# Tuning a minibinder against the PTS system lactose-specific EIIA component

The target is the bacterial PTS system lactose-specific EIIA component.

Target sequence: MNREEATLLGFEIVAYAGEARSYLLEALKAAEKGDYDKAEALCEEANTSIKEAHKAQTSLLTMEASGDDIEYSVTMMHGQDHLMTTLLLRDLMKHLIELYKRESN

Starting binder: SRAILEQALSELEAGIAVLRRRKRRGAPPLLDEEKRPFRIIARMAGRLVRLVGTPDDGDVIDAIRRRARELVRLAN

Predicted starting complex, target first:
Amino acid sequence: MNREEATLLGFEIVAYAGEARSYLLEALKAAEKGDYDKAEALCEEANTSIKEAHKAQTSLLTMEASGDDIEYSVTMMHGQDHLMTTLLLRDLMKHLIELYKRESN
Amino acid sequence: SRAILEQALSELEAGIAVLRRRKRRGAPPLLDEEKRPFRIIARMAGRLVRLVGTPDDGDVIDAIRRRARELVRLAN
Repeated sequence: MNREEATLLGFEIVAYAGEARSYLLEALKAAEKGDYDKAEALCEEANTSIKEAHKAQTSLLTMEASGDDIEYSVTMMHGQDHLMTTLLLRDLMKHLIELYKRESN
Repeated sequence: SRAILEQALSELEAGIAVLRRRKRRGAPPLLDEEKRPFRIIARMAGRLVRLVGTPDDGDVIDAIRRRARELVRLAN
């Protein structure tokens, strides 16, 4: 995979991870207002986008495991960072929404 | 908040730079599925402005809006 190919893959990861992050942030705003059904629906939208980002990441891992050389791309590395931080936010969502529920009671 | 907007702006600028460089080199047109990530990035930058933007971020918000329109134009 040459640098341009790695960069295009990186933009794919950035796009879908960013889409997921925006849904998760919106879900937190909904939970803050007490709309927990909307918050859960937005988390489901985020999961769909995360699946697309993960497919792109998996193709990269498969290519490396097959022994293909992958040229360095800053955008690809940024995409990996973006996906990992988005996954962390997703893993925290249940706990964060629960905190909002406790405060409104 | 400001950092989220600045990251979005950097992503827009990187996308613009890549698409402009391809055009200058006479690279083949991207496939529609290859263009879609750039459209998503532009759309999501706009959403982030609405979700986390403040009046103090006016300069970065204006830049995001200009760059998002430019990125969509280059990706079409």

All structures and outcomes here are computed predictions, not laboratory measurements.

## Round 1

Problem: The starting binder is the first parent, the design to beat. Its Gln7 hydrogen-bonds to target Arg21 and rests against His78, while its Glu33 makes no steady contact. What does Q7E/E33R do?

Solution: Predicted affinity increases, and this variant becomes the parent. Glu7 forms a salt bridge with target Arg21, while Arg33 finds no steady partner. Better charge matching may help, but neither mutation is tested alone.

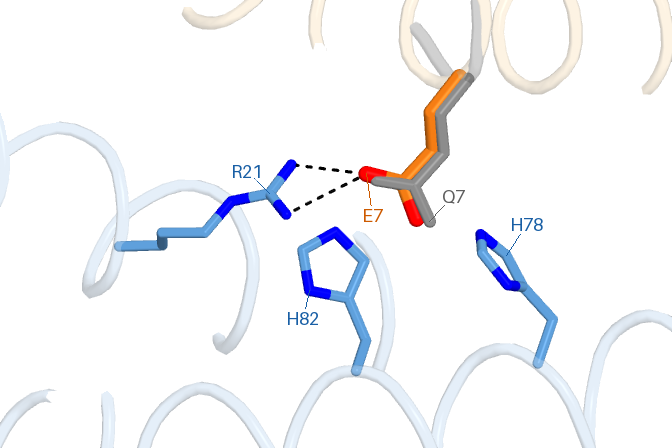
Q7E beside target Arg21, His78 and His82, with the old side chain gray, the new one orange and target residues blue. Dashes in these pictures mark polar contacts in a single prediction; the discussion ignores those that don't recur across predictions.

## Round 2

Problem: Binder Ile4 grazes target Arg21 and Leu25, and binder Glu11 touches Val14 and hydrogen-bonds to His78 and His82. How does I4Y/E11K fare?

Solution: It brings a predicted loss. Tyr4 leans on target Leu25, while Lys11 keeps Val14 and His82 but loses His78. The histidine pair may prefer a carboxylate, which can accept hydrogen bonds from both.

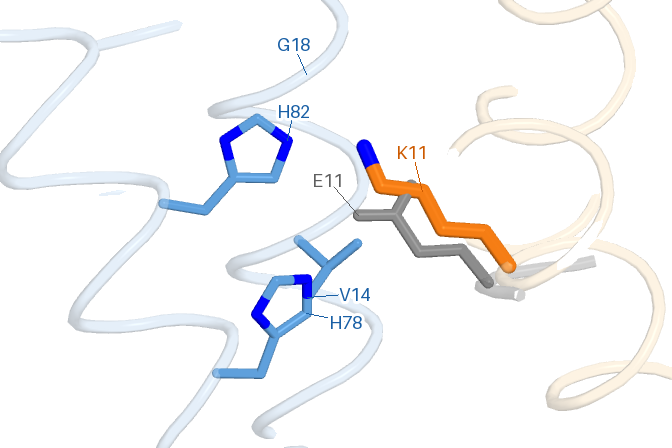
E11K with target Val14, Gly18, His78 and His82.

## Round 3

Problem: Binder Ala14 sits against target Phe11, and binder Leu51 against Glu26 and Lys29. What follows from enlarging both with A14I/L51Y?

Solution: Predicted affinity decreases sharply. Ile14 still meets target Phe11, and Tyr51 hydrogen-bonds to Glu26 but leaves Lys29. Either larger side chain may fit poorly, despite the added bond.

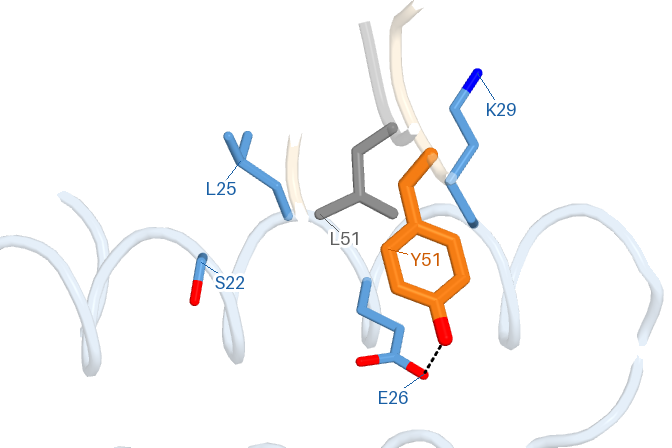
L51Y with target Ser22, Leu25, Glu26 and Lys29.

## Round 4

Problem: Binder Gly15 just reaches target Phe11, while binder Arg47 hydrogen-bonds to Ser22 and lies against Tyr23. What is the effect of G15L/R47A?

Solution: The predicted loss is large, and the binder cannot be placed reliably on the target. Alanine is too short to replace arginine's contacts, and leucine might crowd target Phe11, so either could be responsible.

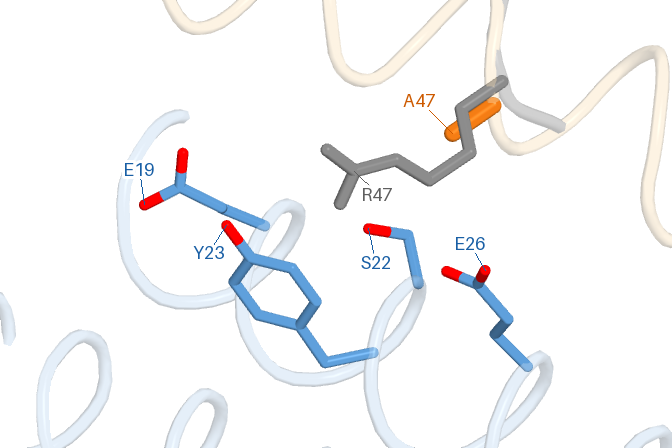
R47A laid onto the parent's pose, near target Glu19, Ser22, Tyr23 and Glu26.

## Round 5

Problem: Leu30, in the binder's loop, touches target Leu8. Ile41, on its second helix, covers target Phe11, Val14 and Ala15. Does L30F/I41V help or hurt?

Solution: Predicted affinity decreases. Phe30 only skims target Leu8, and Val41 loses Val14. Binder Ala14 and Val18 also leave Phe11, and the Glu7 salt bridge disappears, suggesting a generally looser fit.

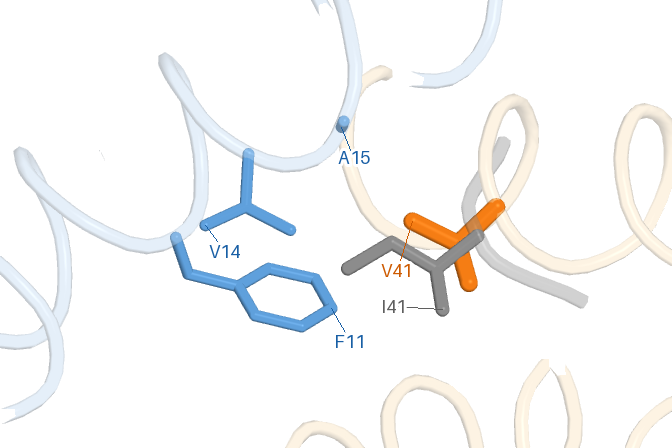
I41V with target Phe11, Val14 and Ala15.

## Round 6

Problem: Binder Ile4 has only light contact with target Arg21 and Leu25, as binder Arg36 does with Tyr16. What comes of I4W/R36L?

Solution: The result is a predicted loss. Trp4 settles on target Leu25, and Leu36 remains marginal. As with Tyr4, binder Leu48 loses target Ser22, hinting that a large ring here disturbs nearby packing.

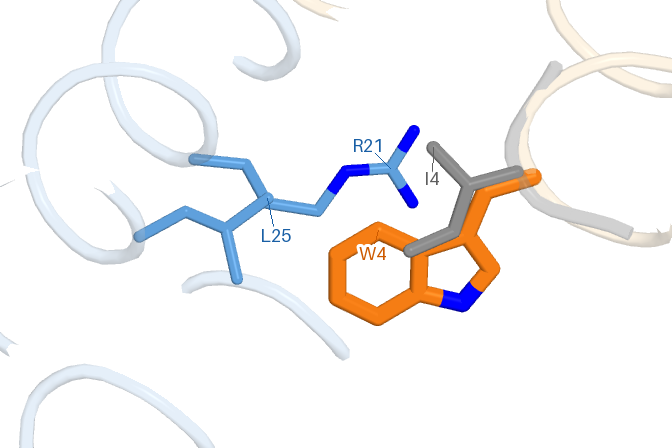
I4W with target Arg21 and Leu25.

## Round 7

Problem: Binder Arg25 forms a salt bridge with target Glu4, and binder Leu30 rests on Leu8. How does R25I/L30Q compare?

Solution: Predicted affinity decreases steeply. Ile25 has no stable target contact, and Gln30 hardly reaches Leu8. Giving up a charge pair and a hydrophobic contact together probably explains the drop.

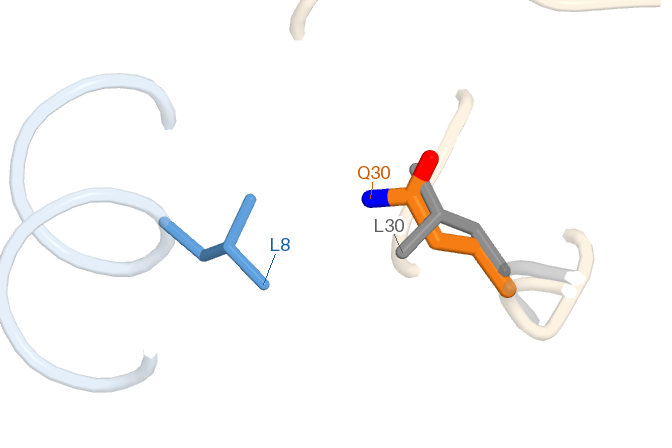
L30Q with target Leu8.

## Round 8

Problem: Binder Ala14 touches target Phe11, and binder Met44 lies across Gly18 and Glu19. What happens with A14P/M44Y?

Solution: Predicted affinity is about the same, so the parent stays. Pro14 keeps target Phe11 and Tyr44 adds Ala15, but binder Ile41 loses Phe11 and binder Glu11 shifts its packing from Val14 to His82. These changes may offset one another.

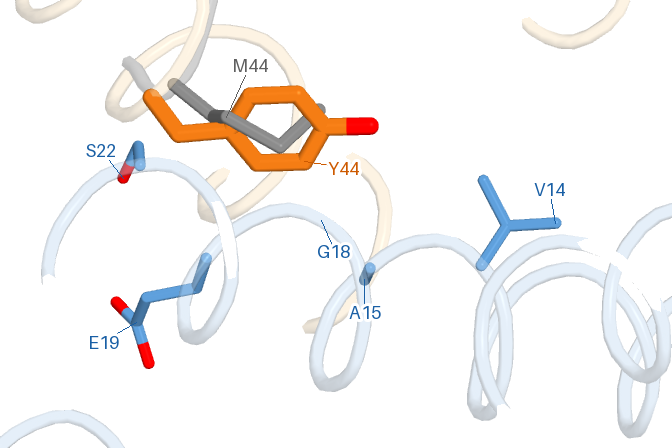
M44Y with target Ala15, Gly18 and Glu19.

## Round 9

Problem: Binder Ala14 faces target Phe11, whereas binder Val52 has no lasting target contact. What does making both polar with A14N/V52S do?

Solution: There is no clear predicted change, and the parent is kept. Asn14 still meets target Phe11, and Ser52 stays unengaged. Binder Ile41 loses Phe11, perhaps balanced by new contacts from binder Val18 to Thr7 and binder Arg47 to Tyr23.

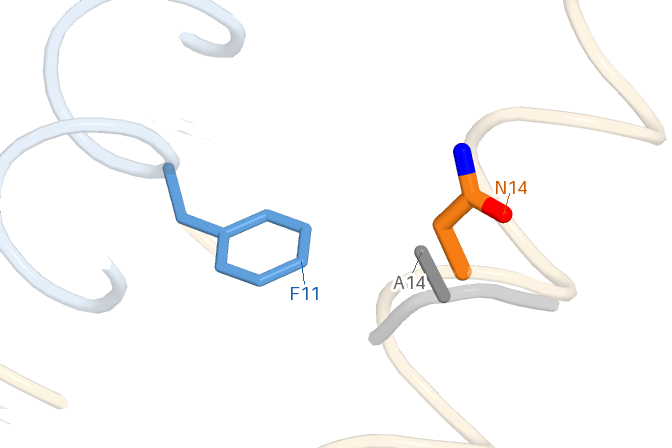
A14N with target Phe11.

## Round 10

Problem: Binder Glu11 lies against target Val14 and His78 and hydrogen-bonds to His78 and His82. Binder Gly15 grazes Phe11. Where does E11D/G15V lead?

Solution: It leads to a predicted loss. Asp11 keeps both hydrogen bonds but not the packing, Val15 meets target Phe11, and binder Leu30 leaves Leu8. Glutamate's length may matter, or valine may nudge the binder aside.

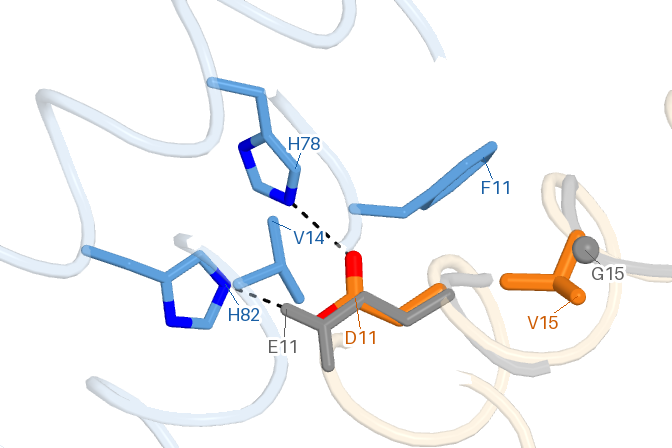
E11D/G15V with target Phe11, Val14, His78 and His82.

## Round 11

Problem: Binder Glu11 engages target Val14, His78 and His82, and binder Leu48 touches Ser22. What does E11P/L48M change?

Solution: Predicted affinity decreases. Met48 adds target Leu25, but Pro11 loses both histidines, and binder Glu7 loses its salt bridge. The missing polar contacts are a plausible cause, and proline may also strain the first helix.

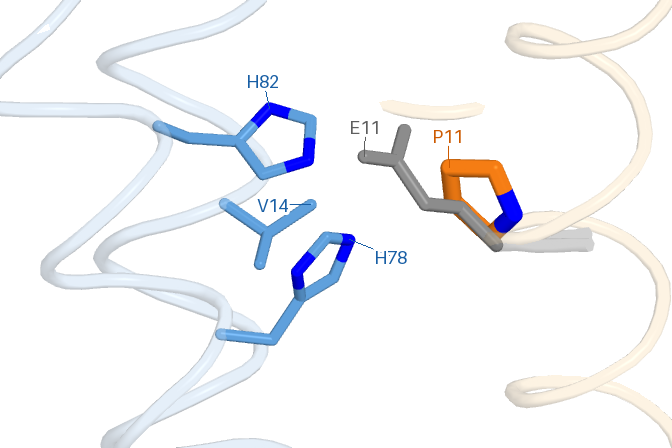
E11P with target Val14, His78 and His82.

## Round 12

Problem: Binder Ile40 spans target Ala15, Tyr16 and Glu19, while binder Met44 covers Gly18 and Glu19. How does I40K/M44V turn out?

Solution: A large predicted loss follows, with no dependable model of the complex. Lysine may put charge where nonpolar packing is needed, and valine may fit poorly, but no contacts are available to check either idea.

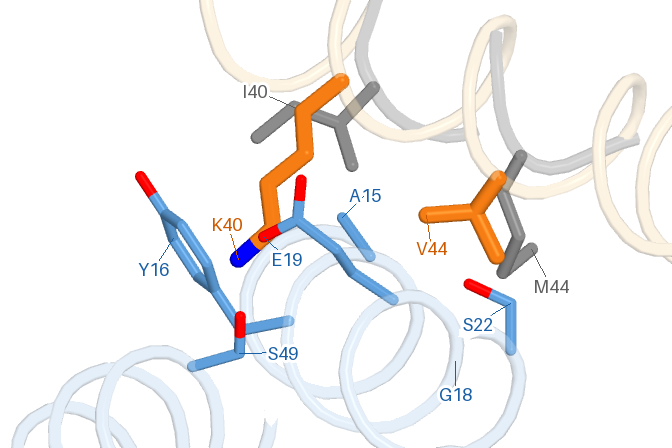
I40K/M44V laid onto the parent's pose, near target Ala15, Tyr16, Gly18 and Glu19.

## Round 13

Problem: Binder Glu7 pairs with target Arg21 and touches His78, and binder Met44 rests on Gly18 and Glu19. What results from E7Q/M44T?

Solution: A predicted gain makes this the parent, now E33R/M44T relative to the start. Gln7 hydrogen-bonds to target Arg21, and Thr44 only brushes Gly18, Glu19 and Ser22. These lighter contacts do not explain the gain, though the Arg21 salt bridge appears dispensable.

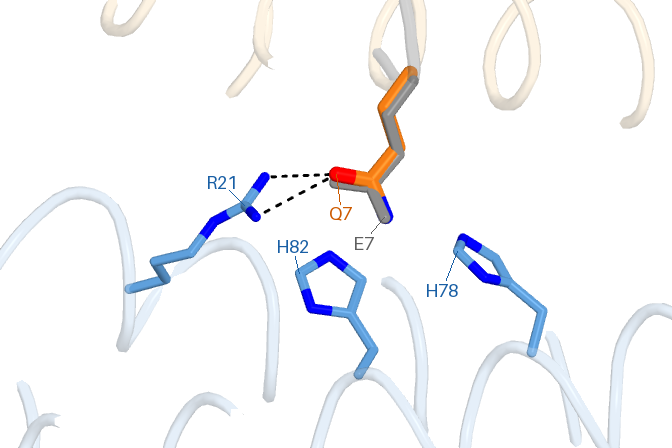
E7Q with target Arg21, His78 and His82.

## Round 14

Problem: Binder Ile4 skims target Arg21 and Leu25, and binder Ala14 contacts Phe11. What should we expect from I4H/A14L?

Solution: Predicted affinity decreases. His4 stays peripheral, Leu14 adds target Thr75, and binder Gln7 switches its hydrogen bond from Arg21 to His82. As with Ile14, a bulky aliphatic group may shift the first helix.

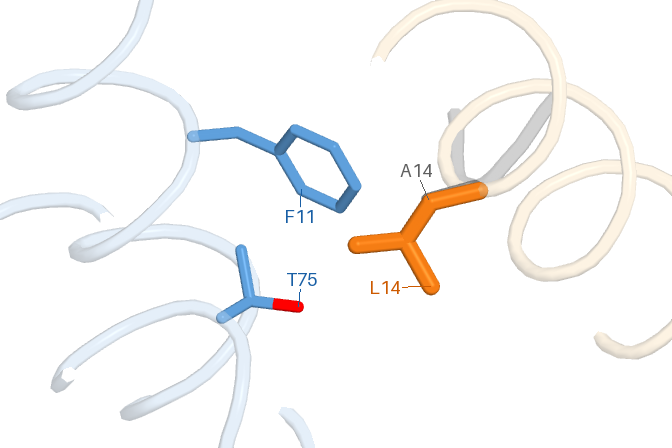
A14L with target Phe11 and Thr75.

## Round 15

Problem: Binder Gln7 hydrogen-bonds to target Arg21 and touches His78, while binder Arg43 forms a salt bridge with Glu19. How does Q7D/R43P perform?

Solution: The pair gives a predicted loss. Asp7 forms a salt bridge with target Arg21 and hydrogen-bonds to His78, but Pro43 loses Glu19 and binder Arg47 loses its bridge to Glu26. Those broken pairs, or proline within the second helix, probably outweigh the new bonds.

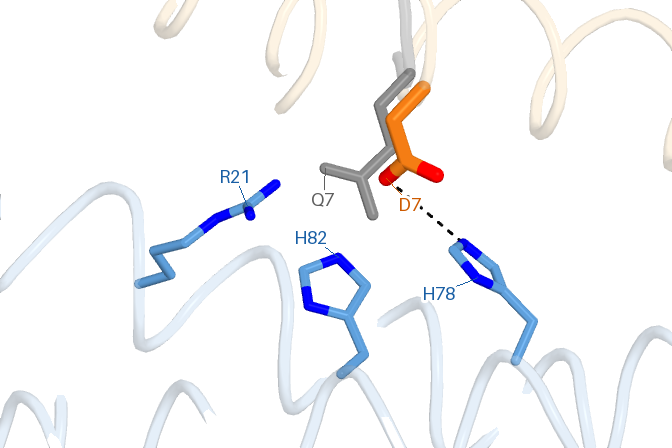
Q7D with target Arg21, His78 and His82.

## Round 16

Problem: Binder Val18 lies against target Phe11, and binder Leu48 against Ser22. What does V18I/L48R bring?

Solution: Predicted affinity decreases. Ile18 adds target Thr7, and Arg48 hydrogen-bonds to Ser22 and the Gly18 backbone. However, binder Gln7 and Glu11 stop packing against His78, and binder Ala14 leaves Phe11. The new contacts may come at the expense of better ones.

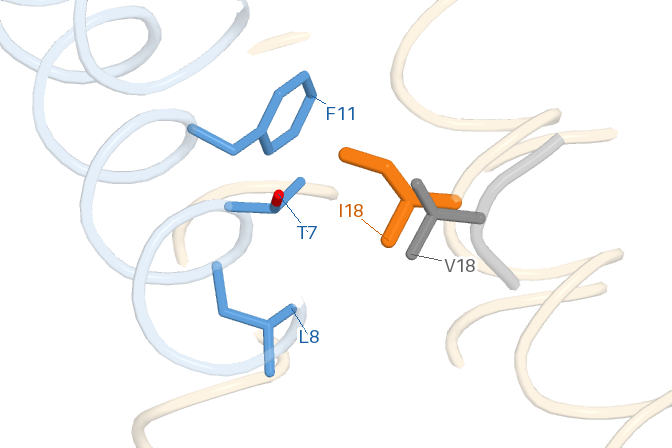
V18I with target Thr7, Leu8 and Phe11.

## Round 17

Problem: Binder Pro37 touches target Glu12, and binder Leu48 rests on Ser22. What is the outcome of P37A/L48N?

Solution: Predicted affinity increases, and both mutations are kept. Ala37 retains target Glu12, and Asn48 hydrogen-bonds to Ser22. Binder Arg33 now reaches Glu12, and binder Glu34 meets Leu8, though close to the like-charged Glu12. Removing proline may let the helix settle, and a compact amide may suit serine, but their contributions cannot be separated.

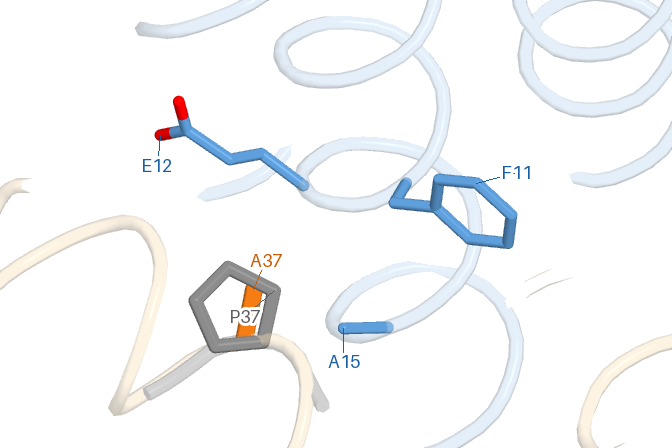
P37A with target Phe11, Glu12 and Ala15.

## What the predictions favor

The best design carries E33R/P37A/M44T/L48N and shows a large predicted gain over the start.

Final sequence: SRAILEQALSELEAGIAVLRRRKRRGAPPLLDREKRAFRIIARTAGRNVRLVGTPDDGDVIDAIRRRARELVRLAN

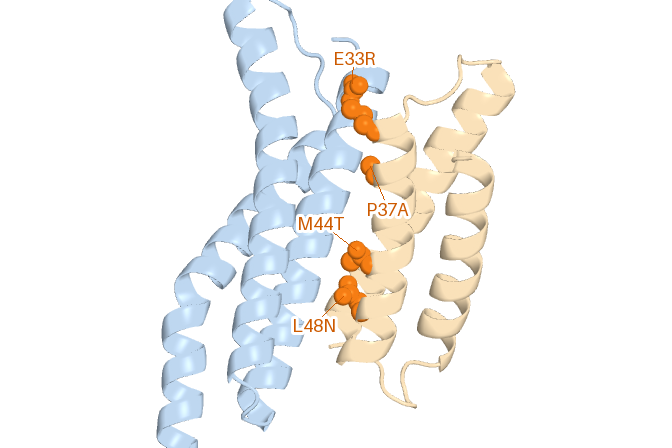
The final complex, with the target pale blue, the binder pale orange and side chains that differ from the start as orange spheres.

Because mutations come in pairs, preferences at single positions are inferences. The predictions favor a hydrophobic center, with binder Ala14, Val18, Phe38 and Ile41 around target Phe11. Beside it, binder Leu30 covers target Leu8, and binder Ile40 covers Ala15 and Tyr16.

Around that center, they favor matched polar partners. Binder Glu11 serves target His78 and His82, and glutamine or glutamate at binder position 7 serves Arg21. Binder Arg22, Arg33, Arg43 and Arg47 pair with target Glu4, Glu12, Glu19 and Glu26, respectively. Compact Thr44 and Asn48 on the binder sit near target Ser22, and binder Leu51 lies against Glu26 and Lys29.

The predictions disfavor variants that replace binder Glu11, strip arginine from positions 25, 43 or 47, shorten Ile41, or make positions 30 or 40 polar. They also argue against rings at binder positions 4 and 51 and bulky aliphatic groups at 14 and 15, even where these add a contact.